# Side-chain choices in an antibody against the enniatin synthetase carrier domain

The antibody Fv described here covered a mostly helical surface on the carrier domain of enniatin synthetase from *Fusarium oxysporum*. This surface combined a loop histidine, exposed phenylalanines and a helical stretch of hydrophobic and polar side chains.

Target sequence: APRTEVEKMLCEEFAAGLGVPVGITDNFFDLGGHSLMATKLAVRIGRRLDTAITVKDIFDYPVLFQLAKKLESSH

Starting antibody: VH: QVQLVQSGAEVKKPGASVKVSCKAFGYTFIYAAMHWVRQAPGQGLEWVGWIIPYTGITRYAQKFQGRVTMTRDTSISTAYMELSRLRSDDTAVYYCARYEFTVEETEISWGQGTMVTVSS VL: DIQMTQSPSSVSASVGDRVTIACQASQYISDYLNWYQQRPGKAPQLLIYAADTLQSGVPSRFSGSGSGTDFTLTINSLQPEDFATYYCQQLRSSRFTFGGGTKLEIK

Predicted starting complex, target first:
Amino acid sequence: APRTEVEKMLCEEFAAGLGVPVGITDNFFDLGGHSLMATKLAVRIGRRLDTAITVKDIFDYPVLFQLAKKLESSH
Amino acid sequence: QVQLVQSGAEVKKPGASVKVSCKAFGYTFIYAAMHWVRQAPGQGLEWVGWIIPYTGITRYAQKFQGRVTMTRDTSISTAYMELSRLRSDDTAVYYCARYEFTVEETEISWGQGTMVTVSS
Amino acid sequence: DIQMTQSPSSVSASVGDRVTIACQASQYISDYLNWYQQRPGKAPQLLIYAADTLQSGVPSRFSGSGSGTDFTLTINSLQPEDFATYYCQQLRSSRFTFGGGTKLEIK
């Protein structure tokens, strides 16, 4: 279960993009993710958090809680 | 500009394997997914699969599961598709295609195609 | 895999005509649909992505519409260079699939 606002937001955005329920321990690629979805999610998440996020970030941190930690540690 | 240069035509017998290469120029190779698409003579386009060079993660069309392997060598910006247990209906032109998605646009760049002929 | 059904498989038309090509997905794909043009002996070229967005450099006589399962490519006022084969492709699933193609021939 998400513990932070960033984790909650990521679970919401990934679930919308993937079309399935998403938890913080889920892996983007295991749930059917691919590069087009990653691009769309990076844009949506970047706008929602008002921060720079890239497809590379999703590739580096495909497990949601790890991506959240990366984003929370960035200013 | 983006350029994808594929290896030359191949003639194979049924039961053999073929490995087609696709060397990439003009962009950062590792982030854009590389797709393989084939087209039998006079027939439609058929998606074979993709690889993300950065991660090595692949996905294959269901009909090719177990017969296709996609790999890459990031040090020379080259993607590979290997198809095993060849049959005559695998005769086709095989294209590599770079699928690049940005905030502003979608770019898809194609290799010149590699003819693979499977005949007894 | 998501199956994509194109119709018609071929169409004959004259320069100046309006042509409509249909593409139907076996399940919901939102707007995750590309249209491609392929001239004989050439690799395909992207025309439209996201169901309705023209690729840079594509003439405005091309348009795409649809969402969900039913999609249409329309060519207004056909030009001689438009006689080619057209394919749709879904990108919703991680296993992409093409439609069977529509060959557009000069009448």

All structures were computed rather than measured, and each binding outcome is a prediction drawn from a modeled interface. Antibody residues are labeled heavy or light and numbered sequentially along each chain.

At the start, heavy CDR2 covered target Phe29 and Phe59, while heavy CDR3 lay along the target helix from Ser35 to Val43. Light CDR3 and heavy Trp50 gathered around target His34, and light CDR1 met target Leu36 and Lys40. Each variant was built on and compared with the best design so far, called the template.

## 1. Light Tyr32

Isoleucine in place of light Tyr32 was strongly disfavored by the calculation. The tyrosine had rested against target Leu36 and Lys40, and the variant could not be placed reliably. A short, branched side chain probably could not cover both residues as a broad ring did.

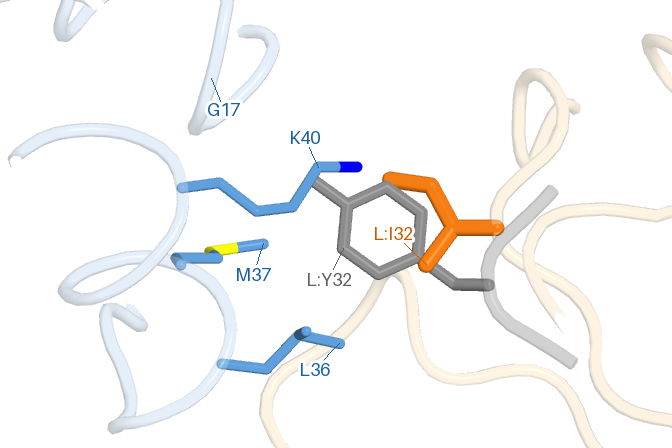
Isoleucine (orange) in place of light Tyr32 (gray), with target Gly17, Leu36, Met37 and Lys40 in blue. In every panel, a dashed line is a polar contact in that particular model; the text goes by what most predictions agree on, which may be fewer bonds.

## 2. Light Arg92

Tyrosine in place of light Arg92 was expected to reduce affinity. Arginine had hydrogen-bonded to the backbone of target Gly17 and Leu18, touched target Met37 and bonded through its own backbone to target His34. The new arrangement was uncertain, but tyrosine may have been a poor replacement for a flexible side chain rich in hydrogen-bond donors.

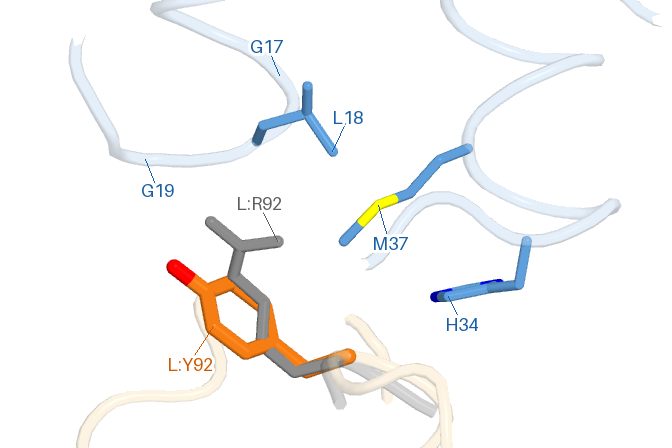
Tyrosine in place of light Arg92, overlaid on the template's pose near target Gly17, Leu18 and Met37.

## 3. Heavy Thr55 and light Ser93

The calculation strongly disfavored glutamine in place of heavy Thr55 together with valine in place of light Ser93. Threonine had contacted target Phe59, whereas serine only grazed target His34. No dependable model emerged, and the effects of the two substitutions could not be separated.

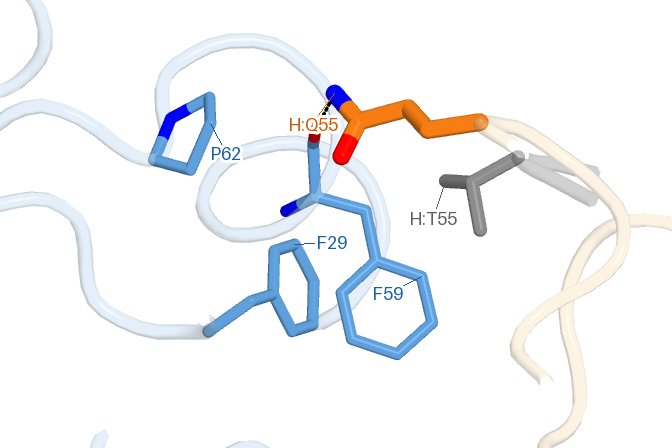
Glutamine in place of heavy Thr55, beside target Phe29, Phe59 and Pro62.

## 4. Light Tyr32 and Arg92

Tryptophan in place of light Tyr32, with lysine in place of light Arg92, left predicted affinity about the same. Tryptophan kept the contacts with target Leu36 and Lys40 and added His34 and Met37. Lysine made none of arginine's hydrogen bonds. The salt bridge from light Asp31 to target Lys40 also disappeared, as did the backbone hydrogen bond from heavy Phe101 to target Thr39. Gains and losses may have canceled, and the template stayed unchanged.

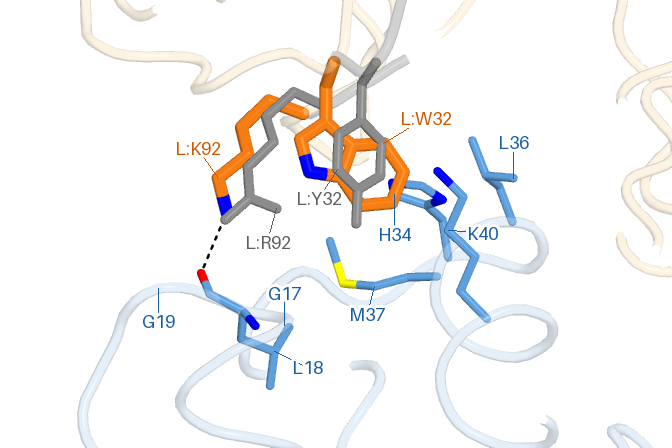
Tryptophan and lysine in place of light Tyr32 and Arg92, near target Gly17, His34, Leu36, Met37 and Lys40.

## 5. Heavy Phe101 and light Arg92

Arginine in place of heavy Phe101, plus phenylalanine in place of light Arg92, was expected to reduce affinity sharply. The heavy CDR3 ring had lain across target Ser35, Leu36 and Thr39. This variant put a charge there and removed the side chain that bonded to target Gly17 and Leu18. Either change could have mattered, and the complex could not be modeled with confidence.

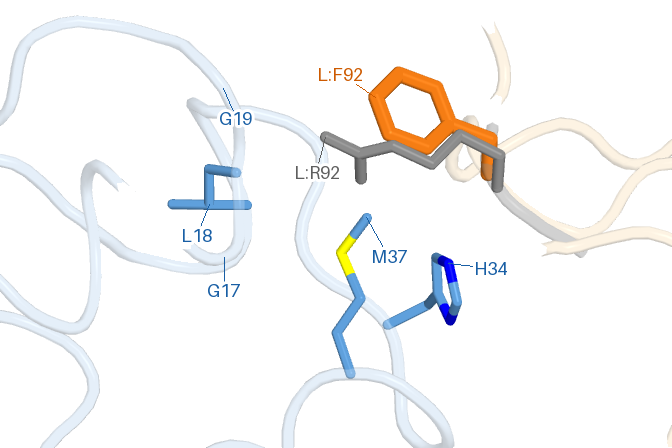
Phenylalanine in place of light Arg92, with target Gly17, Leu18, His34 and Met37.

## 6. Light Phe96

Tyrosine in place of light Phe96 was heavily disfavored. The original CDR3 ring had pressed against target His34. Tyrosine adds only a hydroxyl, so the site may have lacked room or a partner for a polar group, although the variant's model was too uncertain to show this.

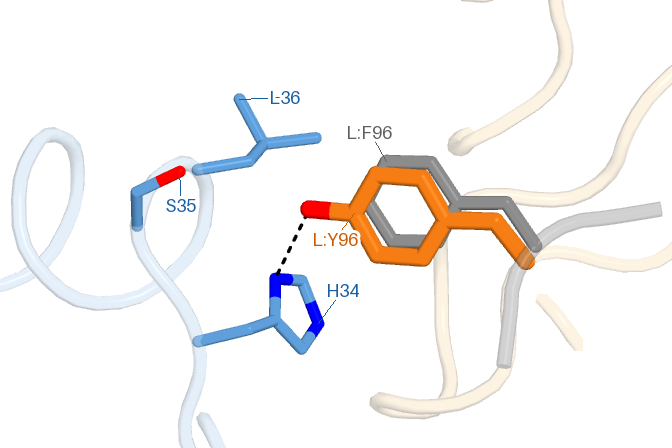
Tyrosine in place of light Phe96, beside target His34, Ser35 and Leu36.

## 7. Heavy Ile52

With phenylalanine in place of heavy Ile52, predicted affinity fell steeply. Isoleucine had fitted against target Phe29 and Phe59, and the variant had no convincing placement. Both side chains are hydrophobic, which suggests that the difficulty was the size or shape of the ring.

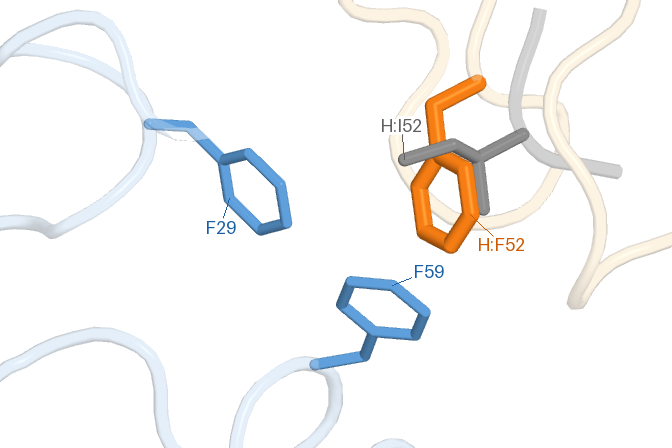
Phenylalanine in place of heavy Ile52, next to target Phe29 and Phe59.

## 8. Heavy Thr55

Isoleucine in place of heavy Thr55 was expected to enhance affinity. Threonine had reached only target Phe59, while isoleucine touched Phe29 as well. Isoleucine keeps threonine's branching near the backbone but is longer and wholly nonpolar, which probably suited this aromatic patch. The variant became the template.

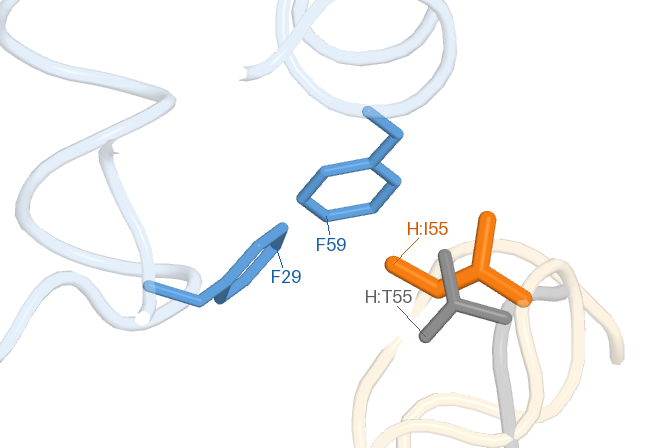
Isoleucine in place of heavy Thr55, with target Phe29 and Phe59.

## 9. Light Ser94

Arginine in place of light Ser94 was strongly disfavored relative to the new template. The small CDR3 serine had sat against target His34. New contacts could not be assigned, but a long, charged side chain may have been hard to accommodate so near the target loop.

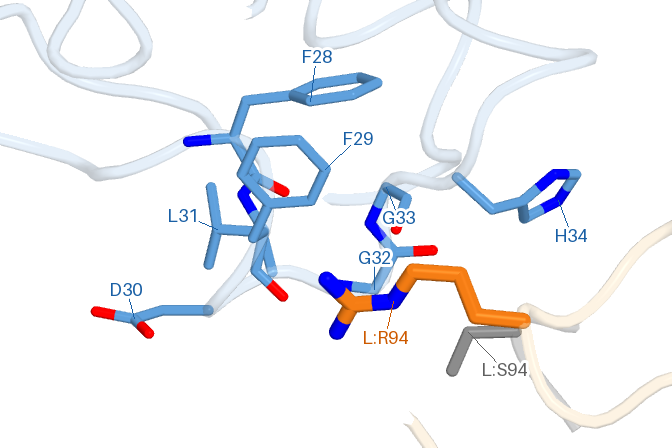
Arginine in place of light Ser94, overlaid on the template's pose beside target Phe28 through His34.

## 10. Light Tyr32

A large loss of affinity was predicted for arginine in place of light Tyr32. The ring that had covered target Leu36 and Lys40 was gone, and no reliable complex resulted. Arginine plausibly offered the leucine less nonpolar surface while bringing a like charge toward the lysine.

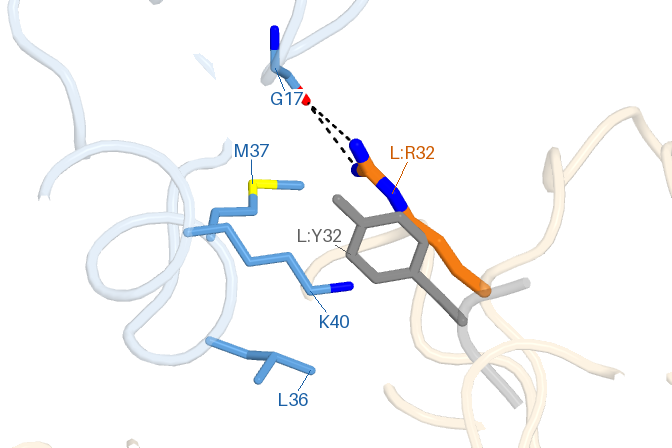
Arginine in place of light Tyr32, near target Leu36, Met37 and Lys40.

## 11. Heavy Tyr31 and Phe101

Phenylalanine in place of heavy Tyr31, combined with leucine in place of heavy Phe101, was strongly disfavored by the calculation. Heavy position 31 still touched target Lys56, but leucine retained only target Ser35, giving up Leu36 and Thr39. Across the interface, light Tyr32 lost contact with target Leu36, and light Arg92 lost its backbone hydrogen bond to target His34.

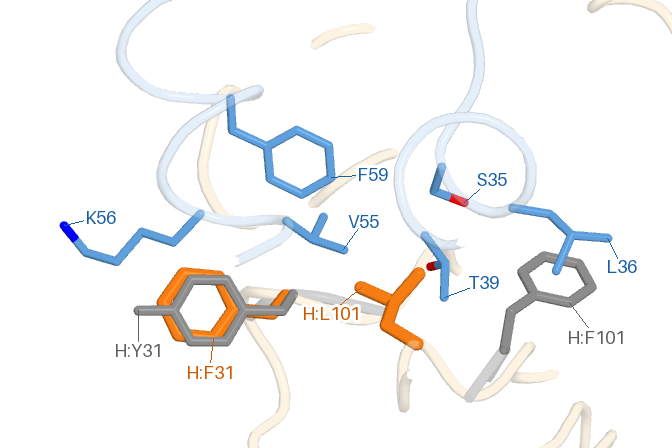
Phenylalanine and leucine in place of heavy Tyr31 and Phe101, with target Ser35, Leu36, Thr39 and Lys56.

## 12. Heavy Tyr31

On its own, phenylalanine in place of heavy Tyr31 was essentially neutral in the calculation and was not kept. Either CDR1 ring lay against target Lys56, so the hydroxyl seemed dispensable. This pointed to the leucine at heavy position 101 as the likely cause of the loss in variant 11.

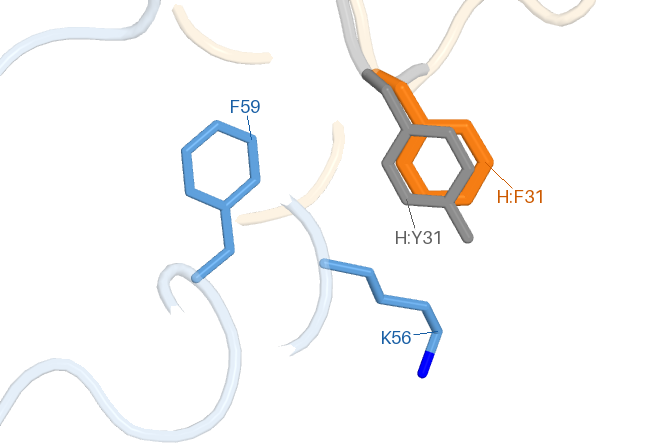
Phenylalanine in place of heavy Tyr31, beside target Lys56 and Phe59.

## 13. Heavy Trp50

Threonine in place of heavy Trp50 was expected to reduce affinity greatly. The CDR2 tryptophan had flanked target His34. The much smaller threonine probably left that histidine poorly enclosed, though there was no trustworthy structure to check.

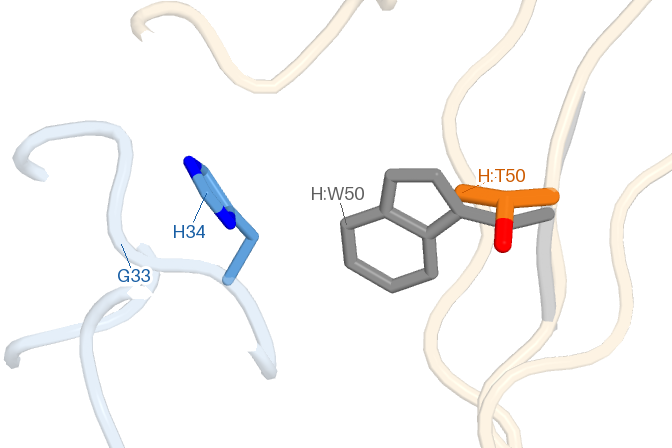
Threonine in place of heavy Trp50, near target Gly33 and His34.

## 14. Heavy Ile52 and Thr102

The calculation heavily disfavored methionine in place of heavy Ile52 paired with glycine in place of heavy Thr102. Methionine kept target Phe59 but exchanged Phe29 for Ser35, and heavy Ile55 lost contact with target Phe59. Heavy position 102 only brushed target Thr39 before and after. Poorer coverage of the aromatic patch could explain the result, but so could a CDR3 loop loosened by glycine.

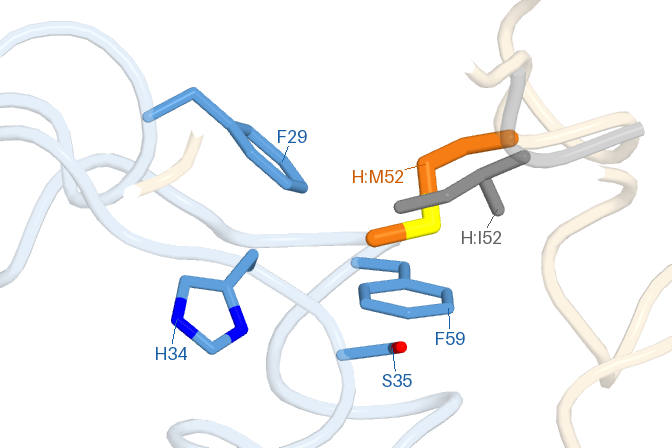
Methionine in place of heavy Ile52, with target Phe29, His34, Ser35 and Phe59.

## 15. Light Tyr32

Tryptophan in place of light Tyr32 was favored by the calculation. Its larger ring system preserved the contacts with target Leu36 and Lys40 and extended to His34 and Met37. Given the results for isoleucine and arginine, this position appeared to reward a broad aromatic surface. Lysine may therefore have masked a benefit in variant 4, although that variant had an earlier template. The tryptophan was carried forward alongside heavy Ile55.

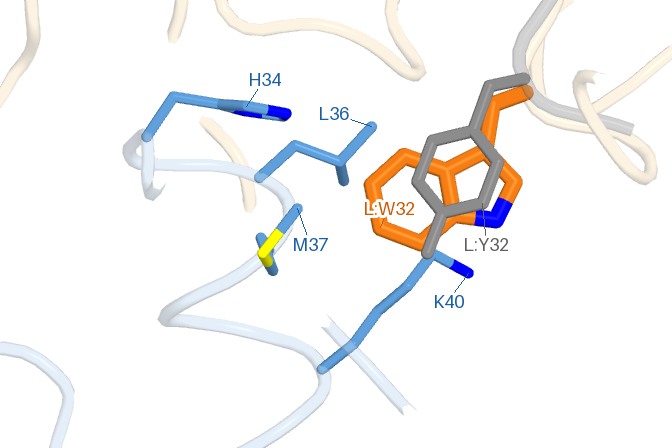
Tryptophan in place of light Tyr32, with target His34, Leu36, Met37 and Lys40.

## 16. Light Phe96

Asparagine in place of light Phe96 was expected to reduce affinity. Unlike the ring, which had met target His34, asparagine made no consistent contact. Heavy Phe101 also lost target Ser35, although heavy Tyr31 gained target Phe59. Together with variant 6, this suggested a preference for a nonpolar ring here.

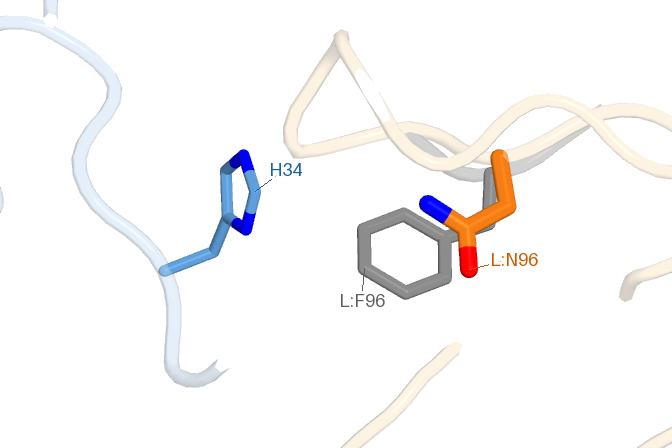
Asparagine in place of light Phe96, next to target His34.

## 17. Heavy Ala33 and Val103

Aspartate in place of heavy Ala33, with proline in place of heavy Val103, was expected to enhance affinity greatly. The CDR1 alanine had scarcely reached target Ser35, whereas aspartate hydrogen-bonded to it. Proline kept valine's contact with target Val43 and added Thr39, while heavy Tyr31 lost contact with target Lys56. The new bond, wider packing or a stiffer CDR3 could each have helped, but neither substitution was tested alone. Both entered the template.

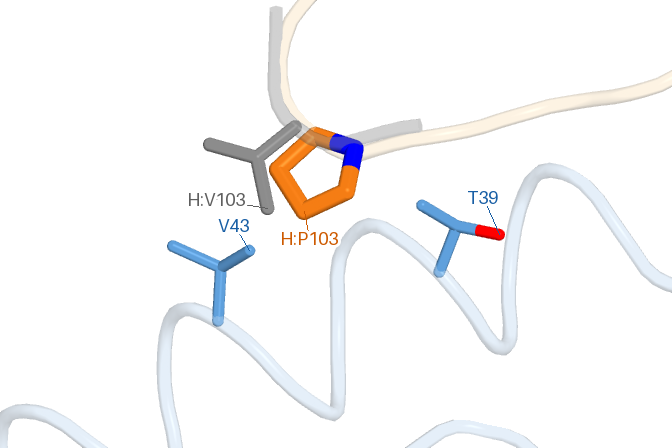
Proline in place of heavy Val103, beside target Thr39 and Val43.

## What this target wants from a binder

The best design carried heavy Asp33, Ile55 and Pro103 and light Trp32. It was strongly favored over the starting antibody, and its interface was modeled with confidence.

Final antibody: VH: QVQLVQSGAEVKKPGASVKVSCKAFGYTFIYADMHWVRQAPGQGLEWVGWIIPYIGITRYAQKFQGRVTMTRDTSISTAYMELSRLRSDDTAVYYCARYEFTPEETEISWGQGTMVTVSS VL: DIQMTQSPSSVSASVGDRVTIACQASQYISDWLNWYQQRPGKAPQLLIYAADTLQSGVPSRFSGSGSGTDFTLTINSLQPEDFATYYCQQLRSSRFTFGGGTKLEIK

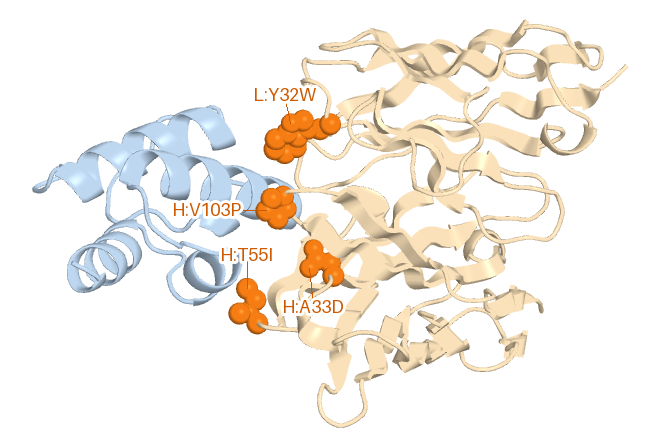
The final complex, with the target pale blue, the antibody pale orange and side chains differing from the start as orange spheres.

The predictions favored enclosing target His34 with the aromatic rings of heavy Trp50, light Trp32 and light Phe96, with the small light Ser94 alongside. The backbones of light Leu91 and Arg92 hydrogen-bonded to that histidine, and the arginine also bonded to the backbone of target Gly17.

Over target Phe29 and Phe59, they favored branched, nonpolar side chains at heavy positions 52 and 55. Heavy Tyr54, Ile57 and Arg59 added contacts around this patch but were never varied. Along the target helix, they favored broad aromatics at heavy 101 and light 32, together with the pairing of heavy Asp33 at target Ser35 and heavy Pro103 at target Thr39 and Val43.

The calculations argued against replacing the central aromatics with smaller or charged residues, adding polarity at light 96, or placing arginine at light 94. They also disfavored introducing a ring at heavy 52 or light 92, so extra aromatic surface appeared useful only where it suited the local shape and chemistry.